The target's only tryptophan sits on a helix near its N terminus, at one end of a binding site that continues across greasy strands to a hydrophobic loop. The protein is a T9SS C-terminal target domain-containing protein from Ignavibacteriales, possibly just one domain of it.

Target sequence: MRMDGNIMSIWTALIDDSQLATGIEQEQHVPSEFRLYQNYPNPFNPETTISYDLKEPAHIQLKVYNVLGLEIATLVDESKQPGNYKVTVNARHLERSREMASGVYVYRLTTGKSEAVCKMVYLK

Starting binder, a 75-residue minibinder with three helices: SSLSDEERKKIAKKILKIILKESRELAKIGNPDKAIVRLVYEMLIEQYENYKDDKEIAEKLKKVIELYKEALEKS

Computed backbone of the complex, before any changes:
Amino acid sequence: MRMDGNIMSIWTALIDDSQLATGIEQEQHVPSEFRLYQNYPNPFNPETTISYDLKEPAHIQLKVYNVLGLEIATLVDESKQPGNYKVTVNARHLERSREMASGVYVYRLTTGKSEAVCKMVYLK
Amino acid sequence: SSLSDEERKKIAKKILKIILKESRELAKIGNPDKAIVRLVYEMLIEQYENYKDDKEIAEKLKKVIELYKEALEKS
């Protein structure tokens, strides 16, 4: 097994902005599916943008967790109409009482019946 | 600006070492989110195959993987 291939798969998925810049990211109308996109840039320092699509009205939560499974932030907690959305994350403002360390974090988008997760890398 | 393959490998190894160090604290967490714990567990399992020939990293991976497995079994 090649170390490059497996390392690149995890690291590229976390830090590469070459994810498909296809019709999904360039859709100009109401999305046809619920979707959570990989953040860009990744790794980030200190800012990144998380994108998501809603196909129907929903109350959504977008939360950030560390690798221990502890919630460190809620980025979005509100009702939204169908559409394409972006939220900017700044590691230095994400949690006041704790300095956000370099590492892997997970963000999770939930609605009533749906959820999606992605990993992001903060690298100070 | 794009990184060389060598730079990407170095960064990936650094990230893995950071995860392994932070993850030692999992046993101290009373009620971690199980979906997140499972996601990290699966990621660590994948990494074991990449690092099984690096004795130091492989040993740390085994210990941390066991901590995640135990956290998932406590539900």
């Amino acid at each position: 097994m090649r170390m490059d291939g497996n390392i690149m798969s995890i690291w590229t998925a976390l830090i590469d902005d070459s994810q498909l810049a296809t019709g999904i990211e360039q859709e100009q109308h109401v999305p046809s599916e619920f979707r959570l996109y990989q953040n860009y840039p990744n790794p980030f320092n200190p800012e990144t943008t998380i994108s998501y699509d809603l196909k129907e009205p929903a109350h959504i939560q977008l939360k950030v967790y560390n690798v221990l499974g502890l919630e460190i932030a809620t980025l979005v907690d509100e009702s939204k109409q169908p559409g394409n959305y972006k939220v900017t994350v700044n590691a230095r403002h994400l949690e006041r009482s704790r300095e956000m360390a370099s590492g892997v974090y997970v963000y999770r988008l939930t609605t009533g019946k749906s959820e999606a997760v992605c990993k992001m890398v903060y690298l100070k | 600006s794009s990184l060389s393959d060598e730079e990407r490998k170095k960064i990936a190894k650094k990230i893995l070492k950071i995860i392994l160090k932070e993850s030692r604290e999992l046993a101290k967490i009373g009620n971690p989110d199980k979906a997140i714990v499972r996601l990290v567990y699966e990621m660590l399992i994948e990494q074991y195959e990449n690092y099984k020939d690096d004795k130091e990293i492989a040993e740390k991976l085994k210990k941390v993987i066991e901590l995640y497995k135990e956290a998932l079994e406590k539900s």

Every structure and outcome here comes from computation rather than experiment.

Initially, the binder's first helix runs from the target's Trp11 to its Leu68, a connecting loop meets target Gly69, and the second helix covers the strands. Each mutant carries substitutions in the binder and is compared with the parent, the leading design at that point.

## Positions 29 and 39

Q: What does I29V+L39V do?

A: Predicted affinity increases, and this mutant becomes the parent. Loop residue Val29 still meets target Leu68 and Leu70. In the second helix, Val39 keeps target Val117 and Lys119 but releases Val106, while binder Ile36 gains target Arg108. The shorter side chains may fit more snugly, though their effects can't be separated.

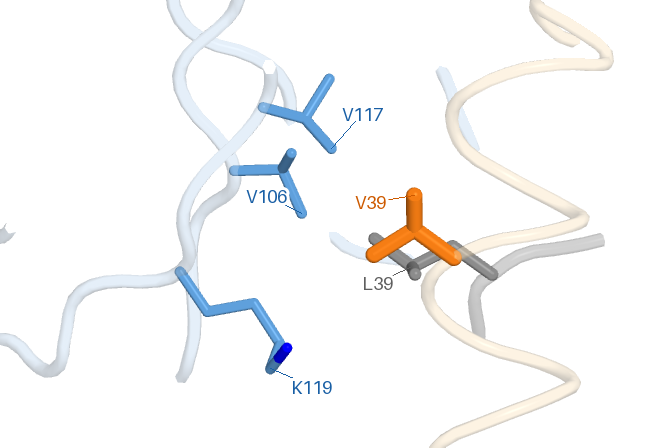
L39V near Val106, Val117 and Lys119, with the old side chain gray, the new one orange and target residues blue. In every panel, a dashed line is a polar contact in that particular model; the discussion ignores those that don't recur across predictions.

## Positions 15, 46 and 68

Q: How does I15A+E46D+Y68E fare?

A: It is predicted to bind far worse, with no reliable docking arrangement. In the parent, Ile15 rests against target Val121 and Leu123, Tyr68 hydrogen-bonds to the backbone of target Val67, and Glu46 is peripheral. Stripping away the isoleucine and tyrosine plausibly removes important support.

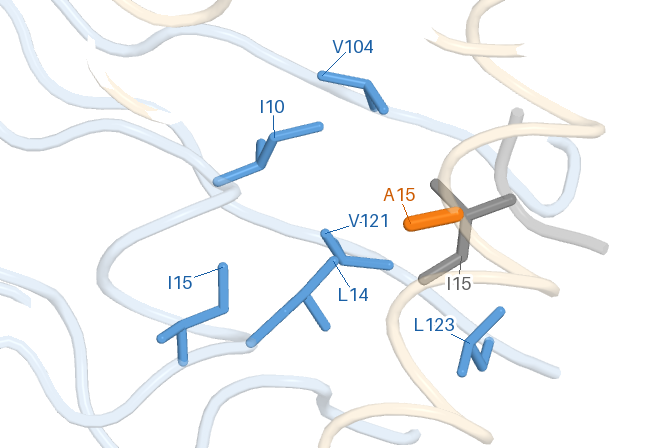
I15A near target Leu14, Val121 and Leu123.

## Positions 12 and 25

Q: What about A12G+E25V?

A: Predicted affinity holds steady, and the parent stays. Both positions lie on the interface's rim, in the first helix. Gly12 gives up a faint touch on target Ile10, and Val25, like the glutamate, only grazes target Leu68.

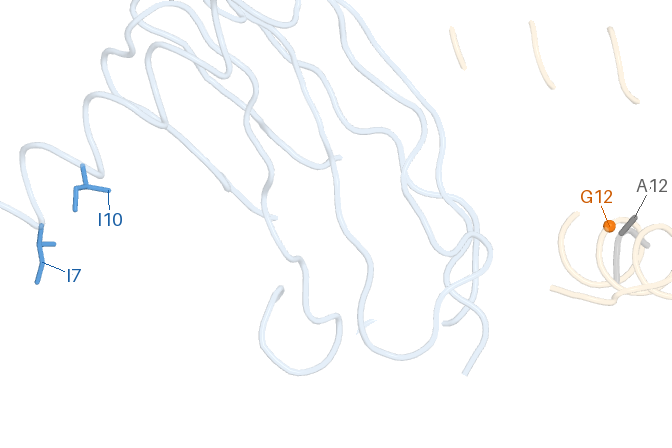
A12G near target Ile7 and Ile10.

## Positions 9, 12 and 18

Q: What follows from K9F+A12L+I18L?

A: Expected binding is about the same, so none is kept. Phe9 adds target Met3 to Ile7, Leu12 settles against target Ile10 and Trp11, and Leu18 retains target Ser102. The extra hydrophobic contact brings no evident reward.

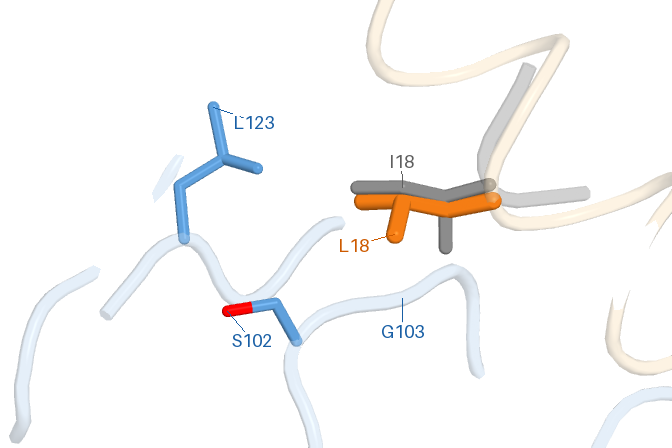
I18L near target Ser102, Gly103 and Leu123.

## Positions 19, 35 and 40

Q: How does I19V+A35V+V40I compare?

A: It is expected to be a stronger binder and becomes the parent. Val19 keeps target Val104. In the second helix, Val35 leans on target Arg108, which alanine only brushed and binder Ile36 now leaves. Ile40 reaches target Val106 as well as Val67. Slightly larger branched side chains may fill gaps here, but the credit belongs to the set.

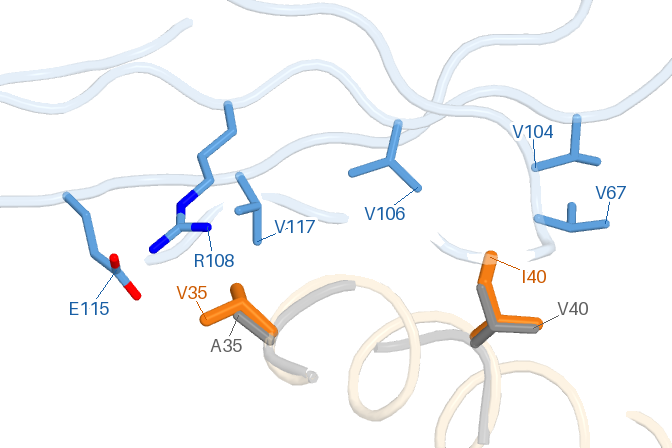
V40I and A35V near target Val67, Val106 and Arg108.

## Positions 14, 29 and 36

Q: What happens with K14Y+V29Y+I36Y?

A: Predicted affinity decreases sharply, and the mutant can't be placed with confidence. Lys14 is marginal in the parent, but Val29 meets the target's loop leucines and Ile36 nestles among target Tyr65, Gly69 and Val106. Tyrosine may be too bulky for those spots.

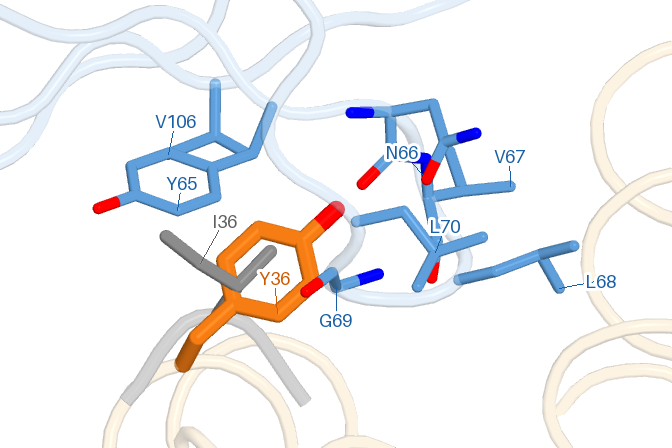
I36Y, overlaid on the parent's pose, near target Tyr65, Gly69 and Val106.

## Positions 33, 50 and 68

Q: What is the effect of D33N+N50H+Y68R?

A: The combination is expected to reduce affinity greatly, and the binder moves. Asn33 keeps the backbone hydrogen bond to target Gly69 but loses Tyr65 and the salt bridge to Arg108. His50 lets go of target Ile10, while Arg68 still bonds to the target's Val67 backbone. The missing negative charge is a plausible cause.

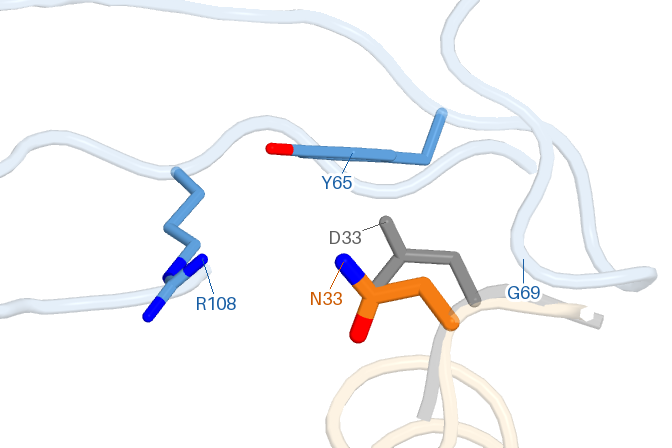
D33N near target Tyr65, Gly69 and Arg108, with the parent overlaid on the new pose.

## Positions 23, 32 and 43

Q: Where does S23Q+P32S+M43F land?

A: It is expected to be a much weaker binder. Positions 23 and 32 offer little contact before or after. Phe43 keeps target Lys119 but trades Leu14 for Val104, and the repositioned first helix loses target Ser102, Val104 and Val121. A rigid ring may fit less easily than flexible methionine.

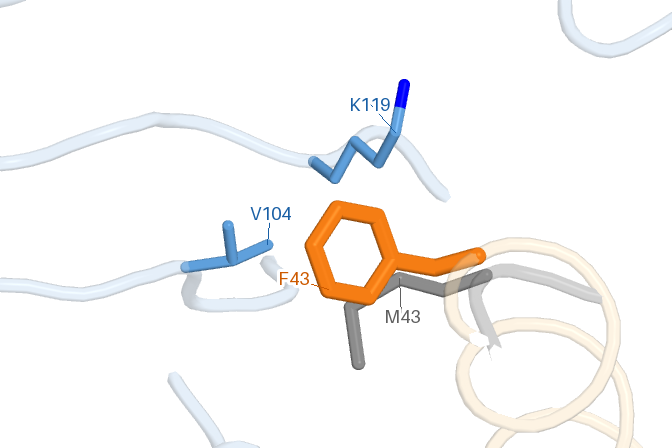
M43F near target Val104 and Lys119, with the parent overlaid on the new pose.

## Positions 15, 29 and 46

Q: What does I15Y+V29T+E46H bring?

A: Predicted affinity decreases steeply. Tyr15 spreads from target Val121 onto Gly103 and Leu123, but binder Ile18 loses target Ser102. Thr29 keeps only target Leu70, and His46 makes no lasting contact. Crowding at 15 or polarity beside the target's leucines could be responsible.

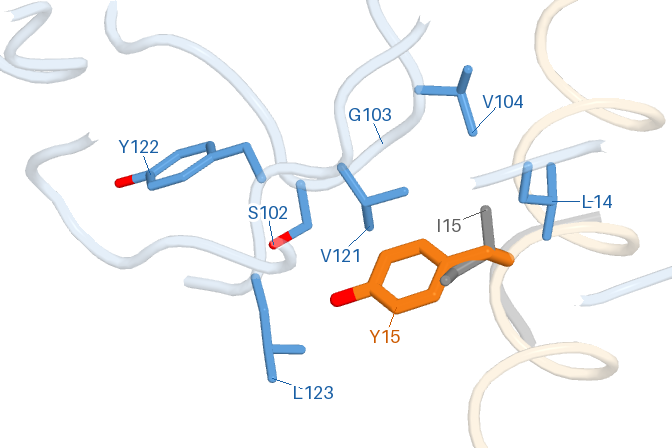
I15Y near target Gly103, Val121 and Leu123.

## Positions 5 and 14

Q: How does D5G+K14R perform?

A: It is predicted to bind about as well as the parent, which stays. Gly5 drops the contact with target Ile7, and Arg14 skims target Leu123 and Lys124, remaining as peripheral as lysine.

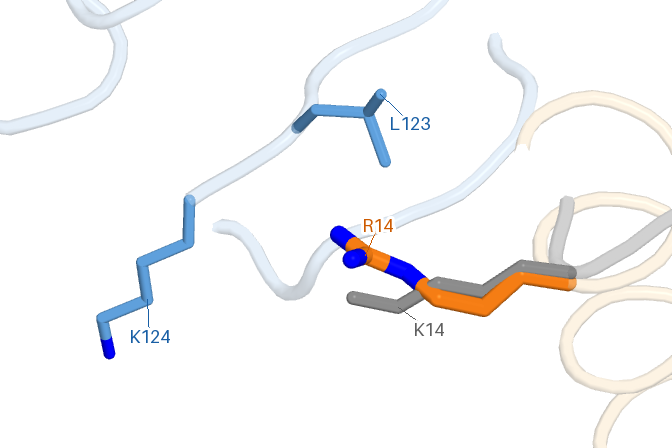
K14R near target Leu123 and Lys124.

## Positions 35 and 47

Q: What comes of V35A+Q47L?

A: This mutant is predicted to bind much worse and sits differently. Ala35 hardly reaches target Arg108, and Leu47 loses glutamine's contact with target Leu14. Weakening both ends of the second helix may unseat it, although this doesn't isolate valine's role.

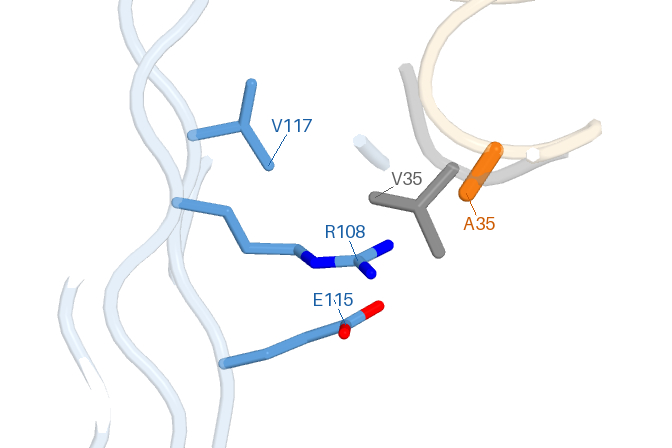
V35A near target Arg108, Glu115 and Val117.

## Positions 19, 23 and 36

Q: And V19W+S23F+I36D?

A: Expected affinity falls a long way, and no trustworthy complex emerges. Large rings replace Val19, which lies against target Val104, and Ser23, which skirts target Val67 and Leu68. Asp36 brings charge to isoleucine's greasy seat. Either crowding or buried charge could explain the result.

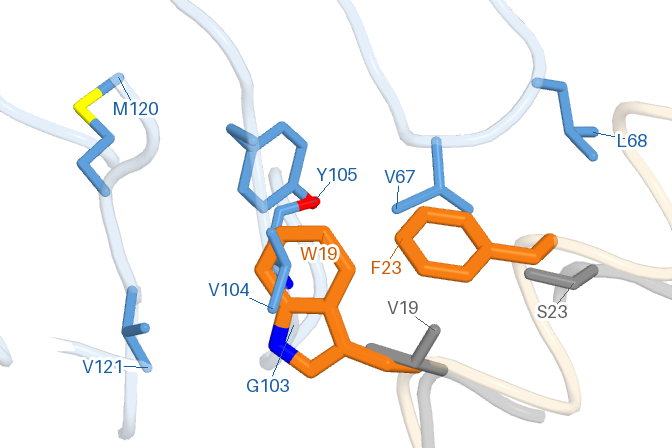
V19W and S23F, overlaid on the parent's pose, near target Val67, Leu68 and Val104.

## Positions 14, 18 and 46

Q: What does K14R+I18L+E46D change?

A: Predicted affinity is essentially unchanged, so the parent remains. Leu18 preserves the contact with target Ser102, while Arg14 and Asp46 only brush the target's edges. Each keeps its predecessor's chemistry. Tolerance of E46D here points suspicion at I15A or Y68E earlier.

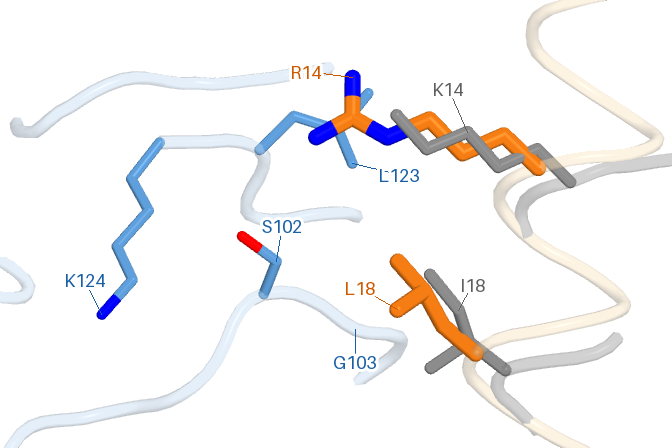
I18L and K14R near target Ser102, Leu123 and Lys124.

## Positions 16 and 39

Q: How does L16E+V39A turn out?

A: It is expected to reduce affinity substantially. The binder shifts, with Glu16 meeting target Met3, Ile7 and Trp11, where leucine only grazed Leu14. Ala39 scarcely reaches target Val117 and Lys119. Alanine may be too short where valine suffices, or the new charge may suit its hydrophobic neighbors poorly.

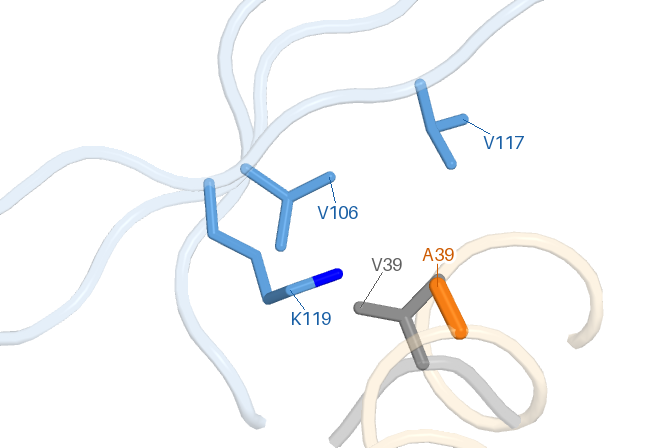
V39A near target Val106, Val117 and Lys119.

## Positions 33, 36 and 40

Q: What results from D33A+I36T+I40L?

A: A far weaker binder is predicted, with its placement uncertain. Ala33 cannot form the salt bridge to target Arg108, Thr36 is smaller and more polar than isoleucine, and Leu40 changes the shape facing target Val67 and Val106. Together they probably undermine the interface's center.

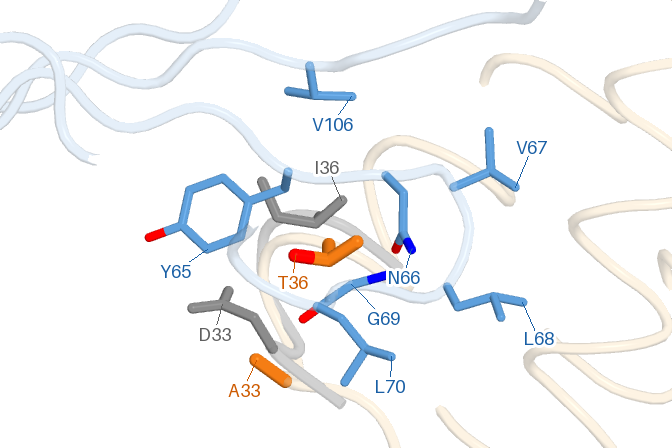
I36T and D33A, overlaid on the parent's pose, near target Tyr65, Gly69 and Val106.

## Positions 14 and 26

Q: How about K14G+L26E?

A: Predicted affinity decreases markedly. Leu26 covers target Leu68 in the parent, whereas Glu26 merely skims Leu70. The binder moves, losing first-helix contacts with target Ser102 and Val104. Charge probably suits the greasy loop badly, and glycine at peripheral position 14 may loosen the helix.

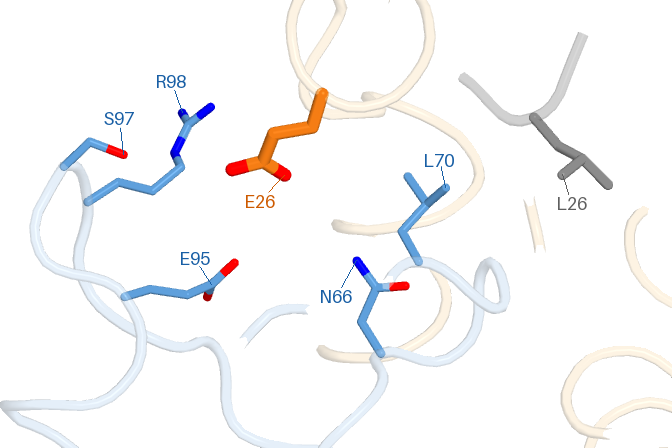
L26E near target Asn66, Leu70 and Arg98, with the parent overlaid on the new pose.

## Positions 5, 30 and 40

Q: What does D5E+G30K+I40Y give?

A: Expected affinity is comparable, and the parent is retained. Glu5 leaves target Ile7, and position 30 stays out of contact. Tyr40 adds target Asn66 and Val104 and hydrogen-bonds to the Val67 and Val104 backbones. However, the binder shifts and Glu22 loses target Val67, so gains and losses may cancel.

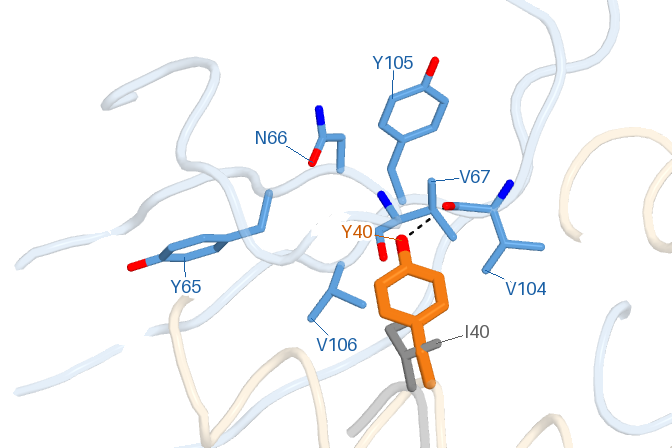
I40Y near target Asn66, Val67, Val104 and Val106.

## The overall best design

The fifth mutant leads, carrying I19V+I29V+A35V+L39V+V40I. It is predicted to bind better than the starting design, with a confidently modelled interface.

Final sequence: SSLSDEERKKIAKKILKIVLKESRELAKVGNPDKVIVRVIYEMLIEQYENYKDDKEIAEKLKKVIELYKEALEKS

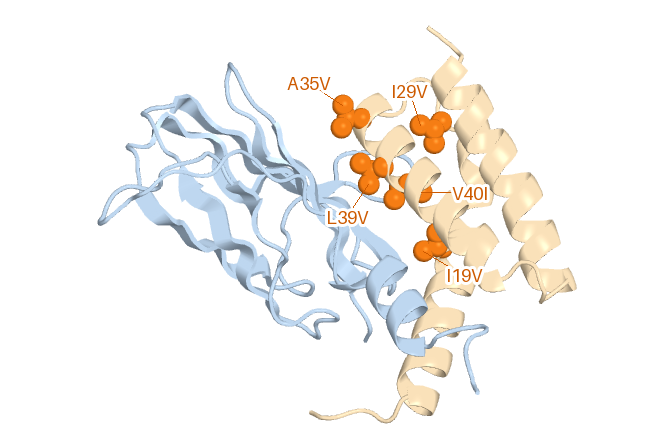
The final complex, with the target pale blue, the binder pale orange and side chains that differ from the start as orange spheres.

## What this target wants

The predictions favor compact, branched hydrophobic side chains over the target's strands: binder Ile15 on Val121, Val19 on Val104, Ile36 among Tyr65, Gly69 and Val106, Val39 on Val117 and Lys119, and Ile40 between Val67 and Val106. The target's loop leucines appear to prefer binder Leu26 and Val29, while its Arg108 pairs with binder Asp33 and supports Val35. Binder Met43 and Gln47 against target Leu14, and binder Tyr68 bonded to the target's Val67 backbone, also look worth keeping.

Because substitutions came in groups, each preference is an inference. The predictions argue against aromatic bulk at binder positions 15, 19, 29, 36 and 43, polar or charged side chains at 26, 29 and 36, alanine at 15, 35 and 39, and losing the charge at 33. Position 40 can accommodate tyrosine, and the rim accepts several changes, but additional contact alone does not promise higher predicted affinity.